Mutations in a minibinder against beta-hydroxyacyl-ACP dehydratase

The target was beta-hydroxyacyl-ACP dehydratase from unclassified Candidatus Omnitrophota.

Target sequence: MCQKITWQNEDDFLKVFRFVDRIDGLIKGESLTAYYTLTGKEEFLKDHFENFPVMPGVLLLEMVRQAASTLLMLSNGSDKTRYRLADAEEVKFGQFVKPGSKLKVSVHLIKHENSKDLFDGRIDLVNAPFGKALSATLALVPIYQTS

Starting binder sequence: SLVEEFLEFIKELMSIIKKYKKTKDEKKAKEEIKKALEKYGVVNLNASVVFYAAKFNYEYYEMVNQ

Predicted structure:
Amino acid sequence: MCQKITWQNEDDFLKVFRFVDRIDGLIKGESLTAYYTLTGKEEFLKDHFENFPVMPGVLLLEMVRQAASTLLMLSNGSDKTRYRLADAEEVKFGQFVKPGSKLKVSVHLIKHENSKDLFDGRIDLVNAPFGKALSATLALVPIYQTS
Amino acid sequence: SLVEEFLEFIKELMSIIKKYKKTKDEKKAKEEIKKALEKYGVVNLNASVVFYAAKFNYEYYEMVNQ
């Protein structure tokens, strides 16, 4: 099976797209808070948009997925399991995230049911102009490697 | 070139939304996004969620280009 720019190879993906580096709060099995600063030097901002860089919305979704996945891995005592976003509901975007923005990602585990883990997740700007960047209800499921 | 493939994926999303803004055909836009997800091997996200994320960023693009 041919692999492309697959997010399934999370180790290689995280070398470039890591949004959960500084964990500020962890309550195992319950919640995680982490921070990310969009500096404006990130390669993924090239041409998005020329002269007016903005964080891609799909990367805001990925940031919340990374936070939820990290909560699960830290709560379960294993960093070997990888998780994909199976579904997201009540997805609401708010503030545009421009260079210089400091982001706080927060996830709260709602329940574990039928091999799915459900979360409330949100991203807030913690510097001006402040406000919500994203909120959503997320369902994560484990990824099993294929060859 | 993972970043380069990501940028091409984003450009394709913007093109799909640009077309959607003219046609107002949400179903077709989501079908095209699903094909783009498959083409670029994006398995972590679904077409509906990506549609709203792409539309949000296209709104910024429209705003700054008036």
């Amino acid at each position: 099976m041919c692999q492309k720019i697959t997010w399934q190879n999370e180790d290689d993906f995280l070398k470039v797209f890591r949004f959960v580096d500084r964990i500020d709060g962890l309550i195992k099995g319950e919640s995680l808070t982490a921070y990310y600063t969009l500096t404006g030097k990130e390669e993924f901002l090239k041409d998005h948009f020329e002269n007016f860089p903005v964080m891609p919305g799909v990367l805001l979704l990925e940031m919340v997925r990374q936070a939820a996945s990290t909560l699960l891995m830290l709560s379960n005592g294993s960093d070997k399991t990888r998780y994909r976003l199976a579904d997201a509901e009540e997805v609401k975007f708010g503030q545009f995230v421009k260079p210089g923005s400091k982001l706080k990602v927060s996830v709260h585990l709602i329940k574990h049911e039928n091999s799915k883990d459900l979360f409330d997740g949100r991203i807030d700007l913690v510097n001006a102009p402040f406000g919500k960047a994203l909120s959503a209800t997320l369902a994560l499921v484990p990824i099993y490697q294929t060859s | 070139s993972l970043v380069e493939e990501f940028l091409e994926f984003i450009k394709e999303l913007m093109s799909i939304i640009k077309k959607y803004k003219k046609t107002k055909d949400e179903k077709k836009a989501k079908e095209e996004i699903k094909k783009a997800l498959e083409k670029y091997g994006v398995v972590n996200l679904n077409a509906s969620v990506v549609f709203y994320a792409a539309k949000f960023n296209y709104e910024y693009y429209e705003m700054v280009n008036q």

All structures and binding outcomes were computed predictions, and none was tested by experiment.

In the first trial, following V3->I in its first helix, the binder was predicted to bind about as tightly as before. Valine lay against target V16 and E43, and the larger isoleucine also reached target F17 and F44. The added hydrophobic contact brought no evident advantage, so the starting design remained the template, the best design so far and the basis for the next mutation.

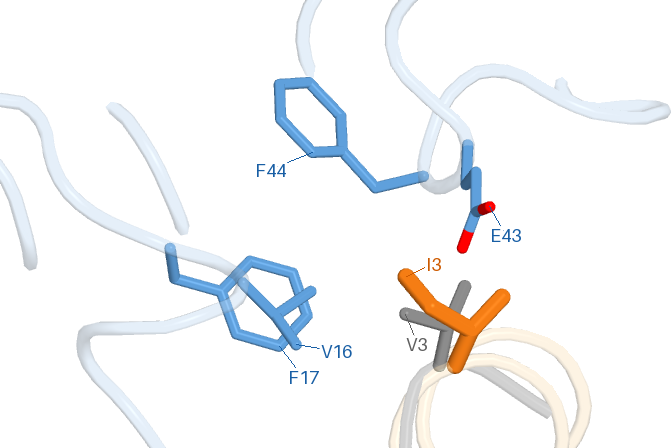
Binder V3->I is shown with the old side chain in gray, the new one in orange, and target V16, F17, E43 and F44 in blue. These views use one predicted model apiece and draw its polar contacts as dashes; the description keeps to bonds found in a majority of the models.

Under N46->M and N57->D together, predicted binding improved. In the binder's loop, position 46 exchanged a hydrogen bond to target D87 for packing against target A86 and D87. In the third helix, aspartate retained asparagine's contacts with target H48, F49 and P56 and its hydrogen bond to the G57 backbone, but lost the one to M55. Better loop packing may have contributed, although neither mutation was tested alone. Both entered the template.

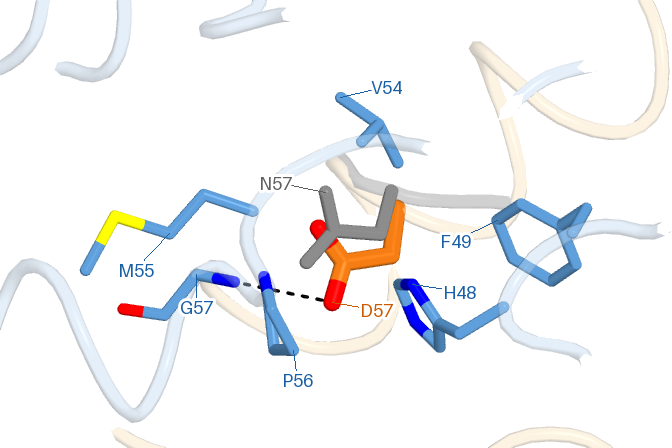
Binder N57->D is shown among target H48, F49, M55, P56 and G57.

For K39->Q, the model expected binding to hold. This lysine in the binder's second helix had no stable contact with the target, and glutamine only grazed target C2 and Q3. A backbone hydrogen bond appeared between binder G41 and target W7 without clear benefit, and the template was unchanged.

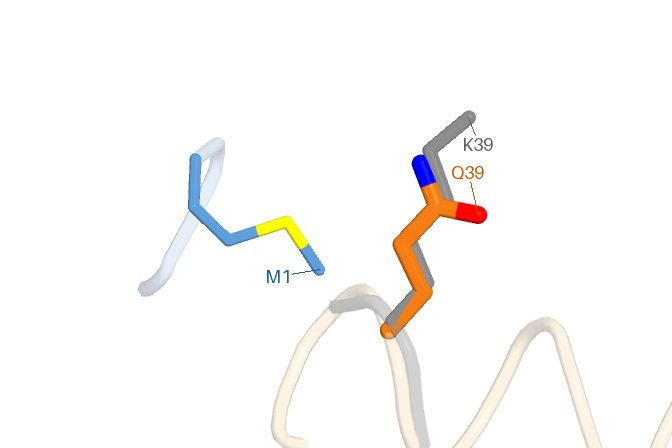
Binder K39->Q is shown with target M1.

The computed verdict on Y52->F, in the third helix, was steady binding. Either ring made only marginal contact with target F93, suggesting that the tyrosine hydroxyl contributed little. The template kept its tyrosine.

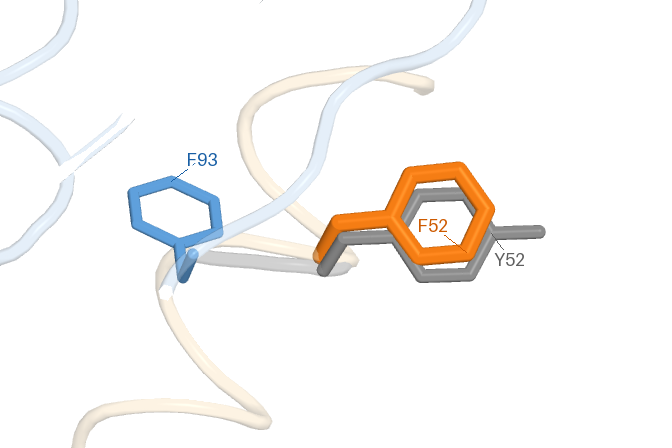
Binder Y52->F appears beside target F93.

Following V49->A, also in the third helix, the binder was predicted to bind more tightly. Valine had touched target L61 and A88, whereas alanine touched only L61. However, binder L45 and A53 now met target L61 as well, and binder M46 reached target L85. The smaller side chain probably let its neighbors settle against this hydrophobic surface, outweighing losses that included the salt bridge from binder K11 to target D47. The mutation was carried forward.

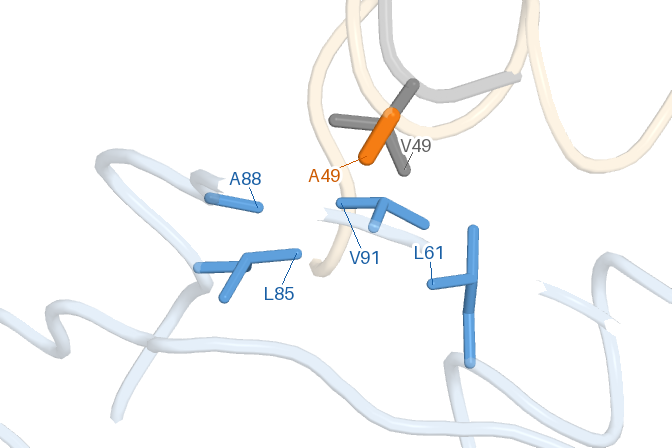
Binder V49->A is shown with target L61, L85, A88 and V91.

Under the loop mutations V42->K and N44->H, modelled binding was impaired. Position 42 left target W7 for F13. Histidine preserved asparagine's interactions, including hydrogen bonds to target E62 and the L85 backbone, and added contact with target R84. Placing a charge among aromatic residues may have been costly, and binder A53 also parted from target L61, but the effects of the two mutations could not be separated. Both were discarded.

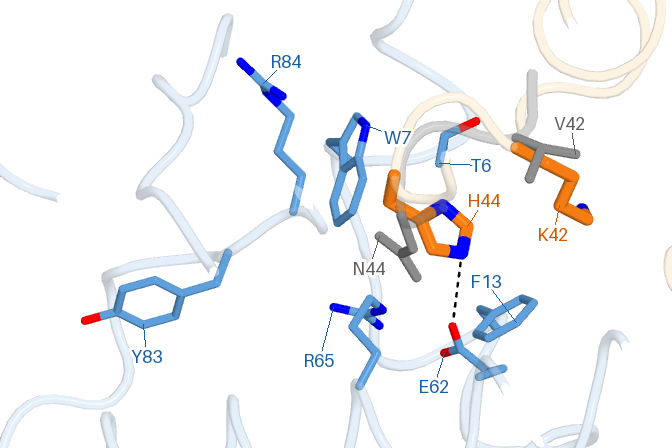
Binder V42->K and N44->H are shown with target W7, F13, E62, R65 and R84.

For L45->F with V64->T, the model expected binding to fall. In the loop, phenylalanine kept leucine's contact with target L61 and extended to E62, while threonine, like valine, rested against target F52. Binder A49 and A53 lost target L61, and binder M46 lost target L85. The bulky ring may have undone the close fit gained earlier, though a cost from the more polar threonine could not be excluded. Neither was retained.

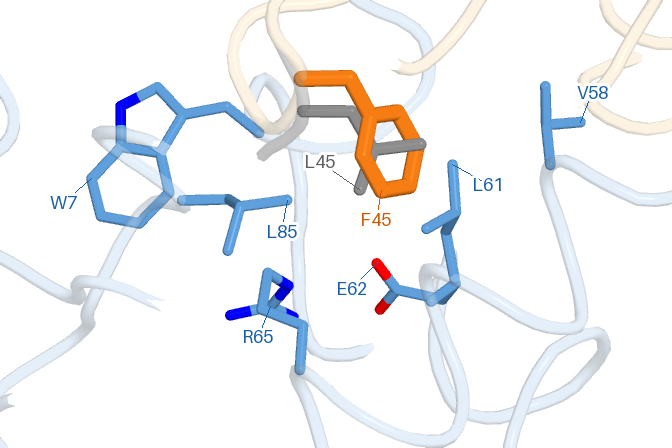
Binder L45->F is shown among target W7, V58, L61, E62 and L85.

With L7->A and K39->R, the predicted verdict was no real change. Shortening binder L7 removed its packing against target F44 and K46, leaving a faint contact with D47, while arginine, like lysine, merely brushed target K4. New contacts with target T6 and W7 elsewhere may have compensated. The template stayed as it was.

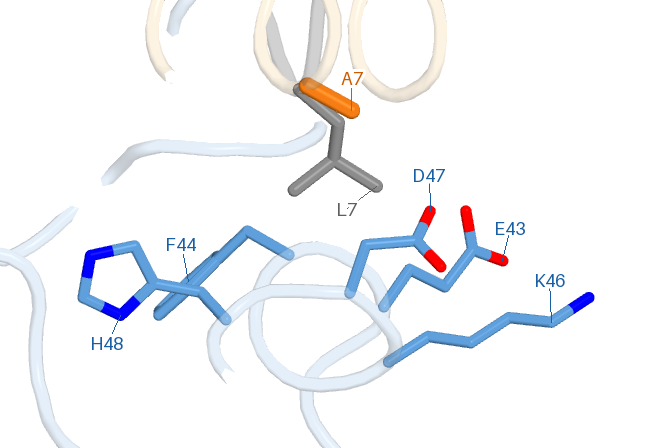
Binder L7->A appears with target F44, K46 and D47.

Following F6->M and M46->E, the binder was expected to bind about as tightly as the template. In the first helix, F6 had occupied a hydrophobic patch formed by target F17, F44, P56, V58 and L59. Methionine, still nonpolar, kept F17 and L59 and added target I5. Glutamate maintained the loop's contacts with target L85, A86 and D87, despite bringing its negative charge close to that of D87. The pair was not adopted.

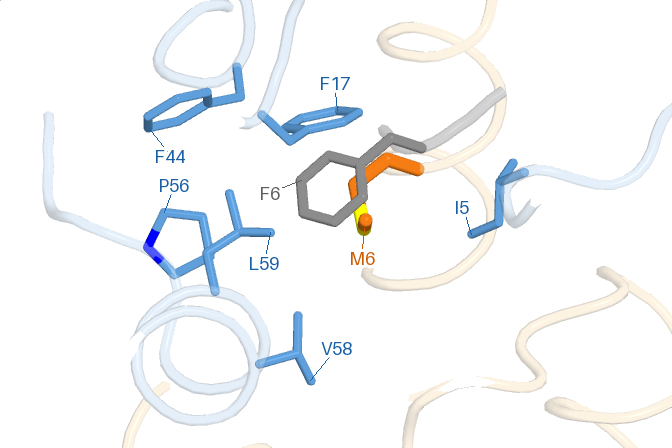
Binder F6->M is shown with target I5, F17, F44, P56, V58 and L59.

Under V64->I, predicted binding was preserved. Near the end of the third helix, isoleucine added target F49 to the existing contact with target F52. Valine apparently supplied enough hydrophobic surface here, and it remained in the template.

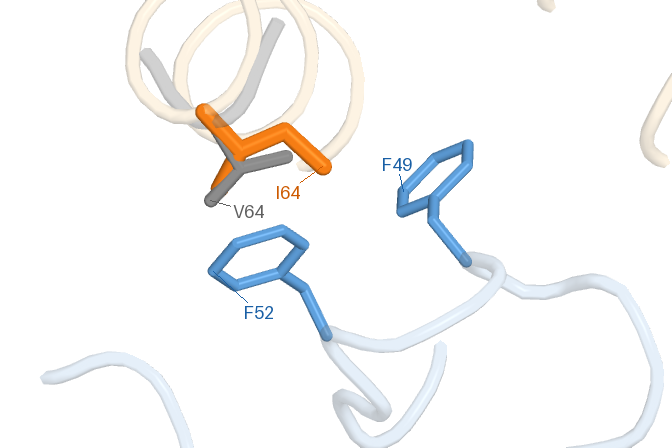
Binder V64->I appears beside target F49 and F52.

For V3->T with M46->P, the model expected binding to hold. Threonine kept target E43 and traded V16 for F44, while proline lay along target L85, A86 and D87 as methionine had. This strand of the target thus seemed to accept quite different side chains opposite it. Neither mutation was carried forward.

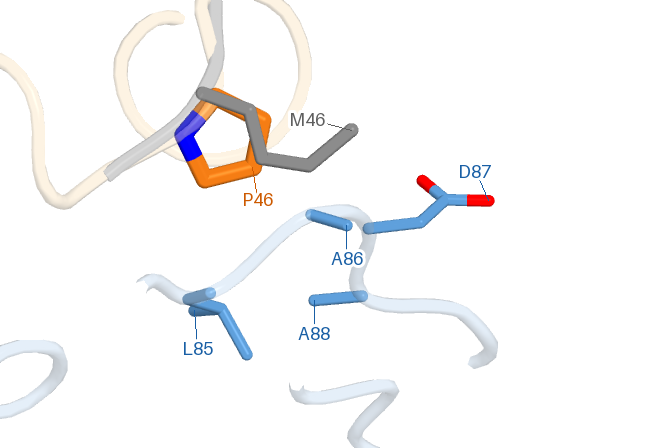
Binder M46->P is shown with target L85, A86, D87 and A88.

The computed verdict on F6->K was steady binding. Of the ring's hydrophobic partners, lysine kept only target F17, turning toward target F13 and V16 and forming a salt bridge with D12. Its long aliphatic stem and paired charge plausibly made up for the lost packing. The template retained phenylalanine.

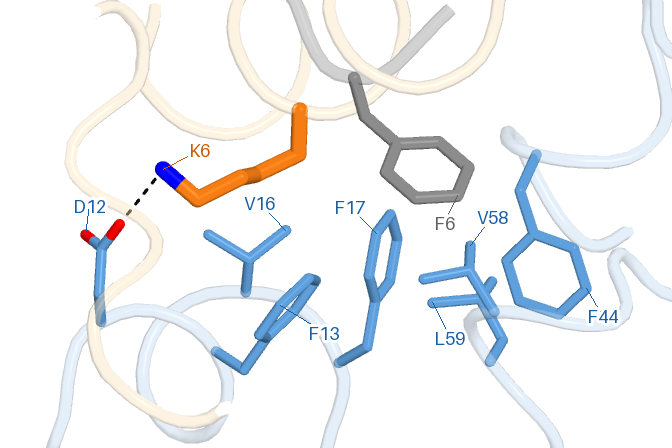
Binder F6->K is shown with target D12, F13, V16 and F17.

Following Y60->Q, the binder was predicted to bind less tightly. From the third helix, tyrosine had spanned target F49, F52, V54, F96 and K98, whereas glutamine reached only V54 and F96. The binder's first helix also lost contacts with target K46, H48 and F49. A smaller, polar side chain was probably a poor substitute for a broad ring among the target's phenylalanines, and the mutation was discarded.

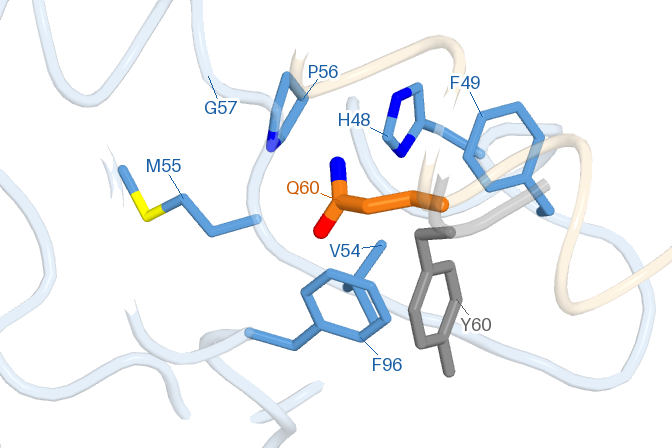
Binder Y60->Q is shown among target H48, F49, V54 and F96.

Under E5->L, in the first helix, modelled binding was preserved. Leucine kept the contacts with target K4 and I5 and added Q3, but could not make glutamate's hydrogen bond to the I5 backbone. The gain and loss may have balanced, and the template was unchanged.

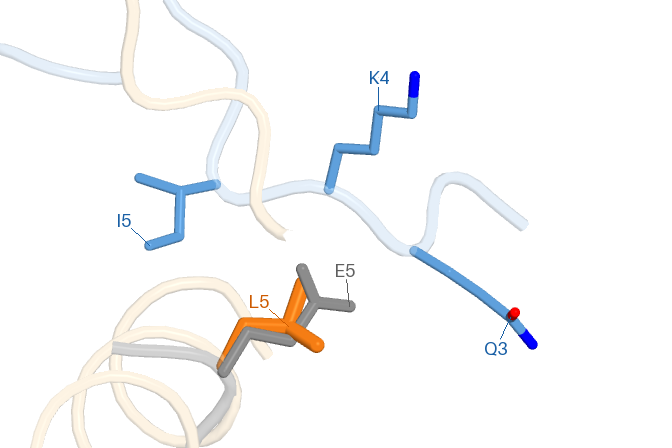
Binder E5->L appears with target Q3, K4 and I5.

For F56->Y with V64->L, both in the third helix, the model expected binding to stay about level. Tyrosine kept target F93, Q95 and F96, exchanged G94 for G57 and L60, and formed a hydrogen bond to the Q95 backbone. Leucine reached target F49 as well as F52, while binder M14 lost its own contact with F49. The contacts did not clearly explain the lack of benefit, and the pair was set aside.

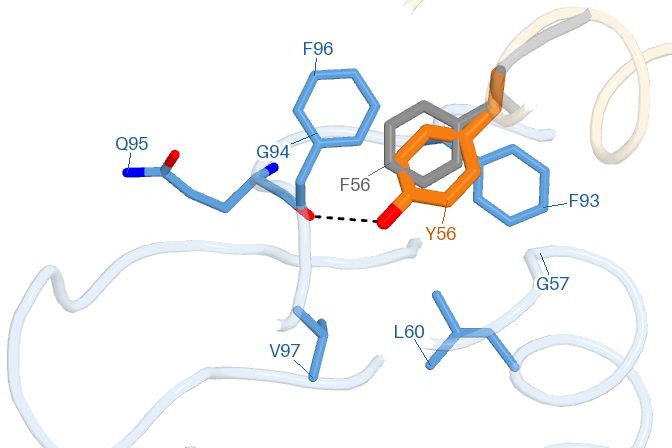
Binder F56->Y is shown with target G57, L60, F93, Q95 and F96.

When K39->Q recurred, now on the template containing A49, the predicted verdict was again steady binding. Both side chains only skimmed target K4, consistent with a position at the edge of the interface. Lysine was kept.

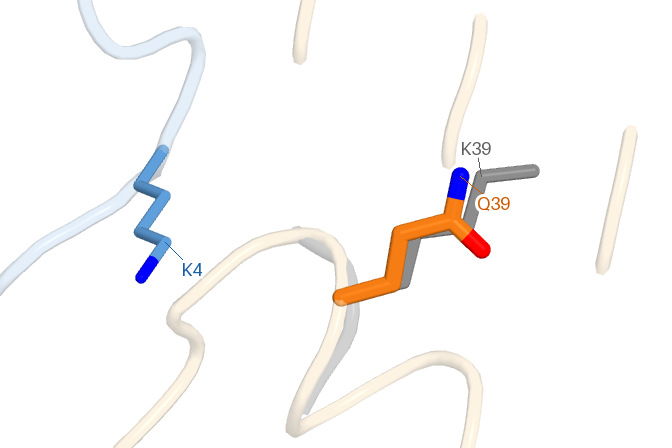
Binder K39->Q appears beside target K4.

Following F6->Q, the binder was predicted to bind less tightly. Glutamine lost target F44, P56, V58 and L59, retained F17, and met target L14, forming a hydrogen bond to its backbone. Lysine had left the same patch without penalty, so loss of the ring alone was an insufficient explanation. More likely, glutamine offered neither methionine's hydrophobicity nor lysine's compensating salt bridge. The mutation was discarded.

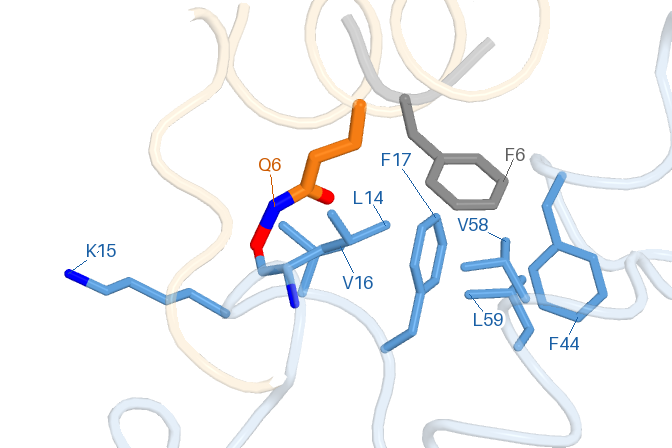
Binder F6->Q is shown with target L14, F17, F44, V58 and L59.

The best design overall therefore carried N46->M, V49->A and N57->D. It was predicted to bind far better than the starting design, and its interface was modelled with confidence.

Final binder sequence: SLVEEFLEFIKELMSIIKKYKKTKDEKKAKEEIKKALEKYGVVNLMASAVFYAAKFDYEYYEMVNQ

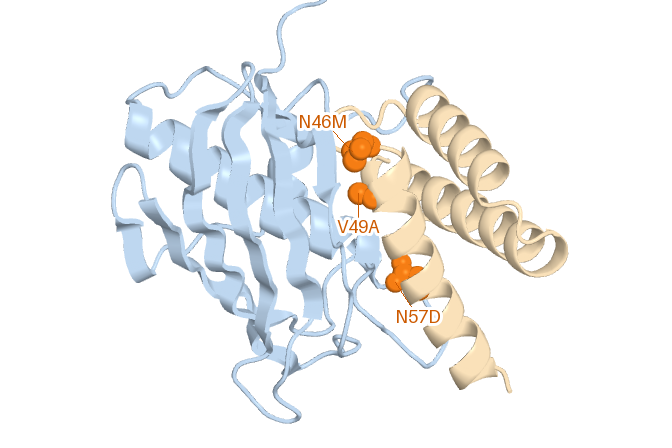
The final complex is shown with the target in pale blue, the binder in pale orange, and the side chains that differ from the start as orange spheres.

Taken together, the predictions favored a binder whose loop and third helix sat close against target L61 and L85, with a small alanine at position 49 flanked by L45 and A53. They also favored M46 and D57 as a pair, although position 46 accepted glutamate or proline in combination with other mutations. Aromatic rings at binder positions 56 and 60 covered the target's phenylalanine-rich loops, supported by valine, isoleucine or leucine at 64. Binder position 6 was best served by a hydrophobic side chain near target F17 and L59, or by a lysine able to pair with target D12. The predictions disfavored glutamine at binder position 6 or 60, as well as V42->K with N44->H and L45->F with V64->T. Extra contacts at binder positions 3 and 64, and substitutions at 5, 39 and 52, brought no predicted gain.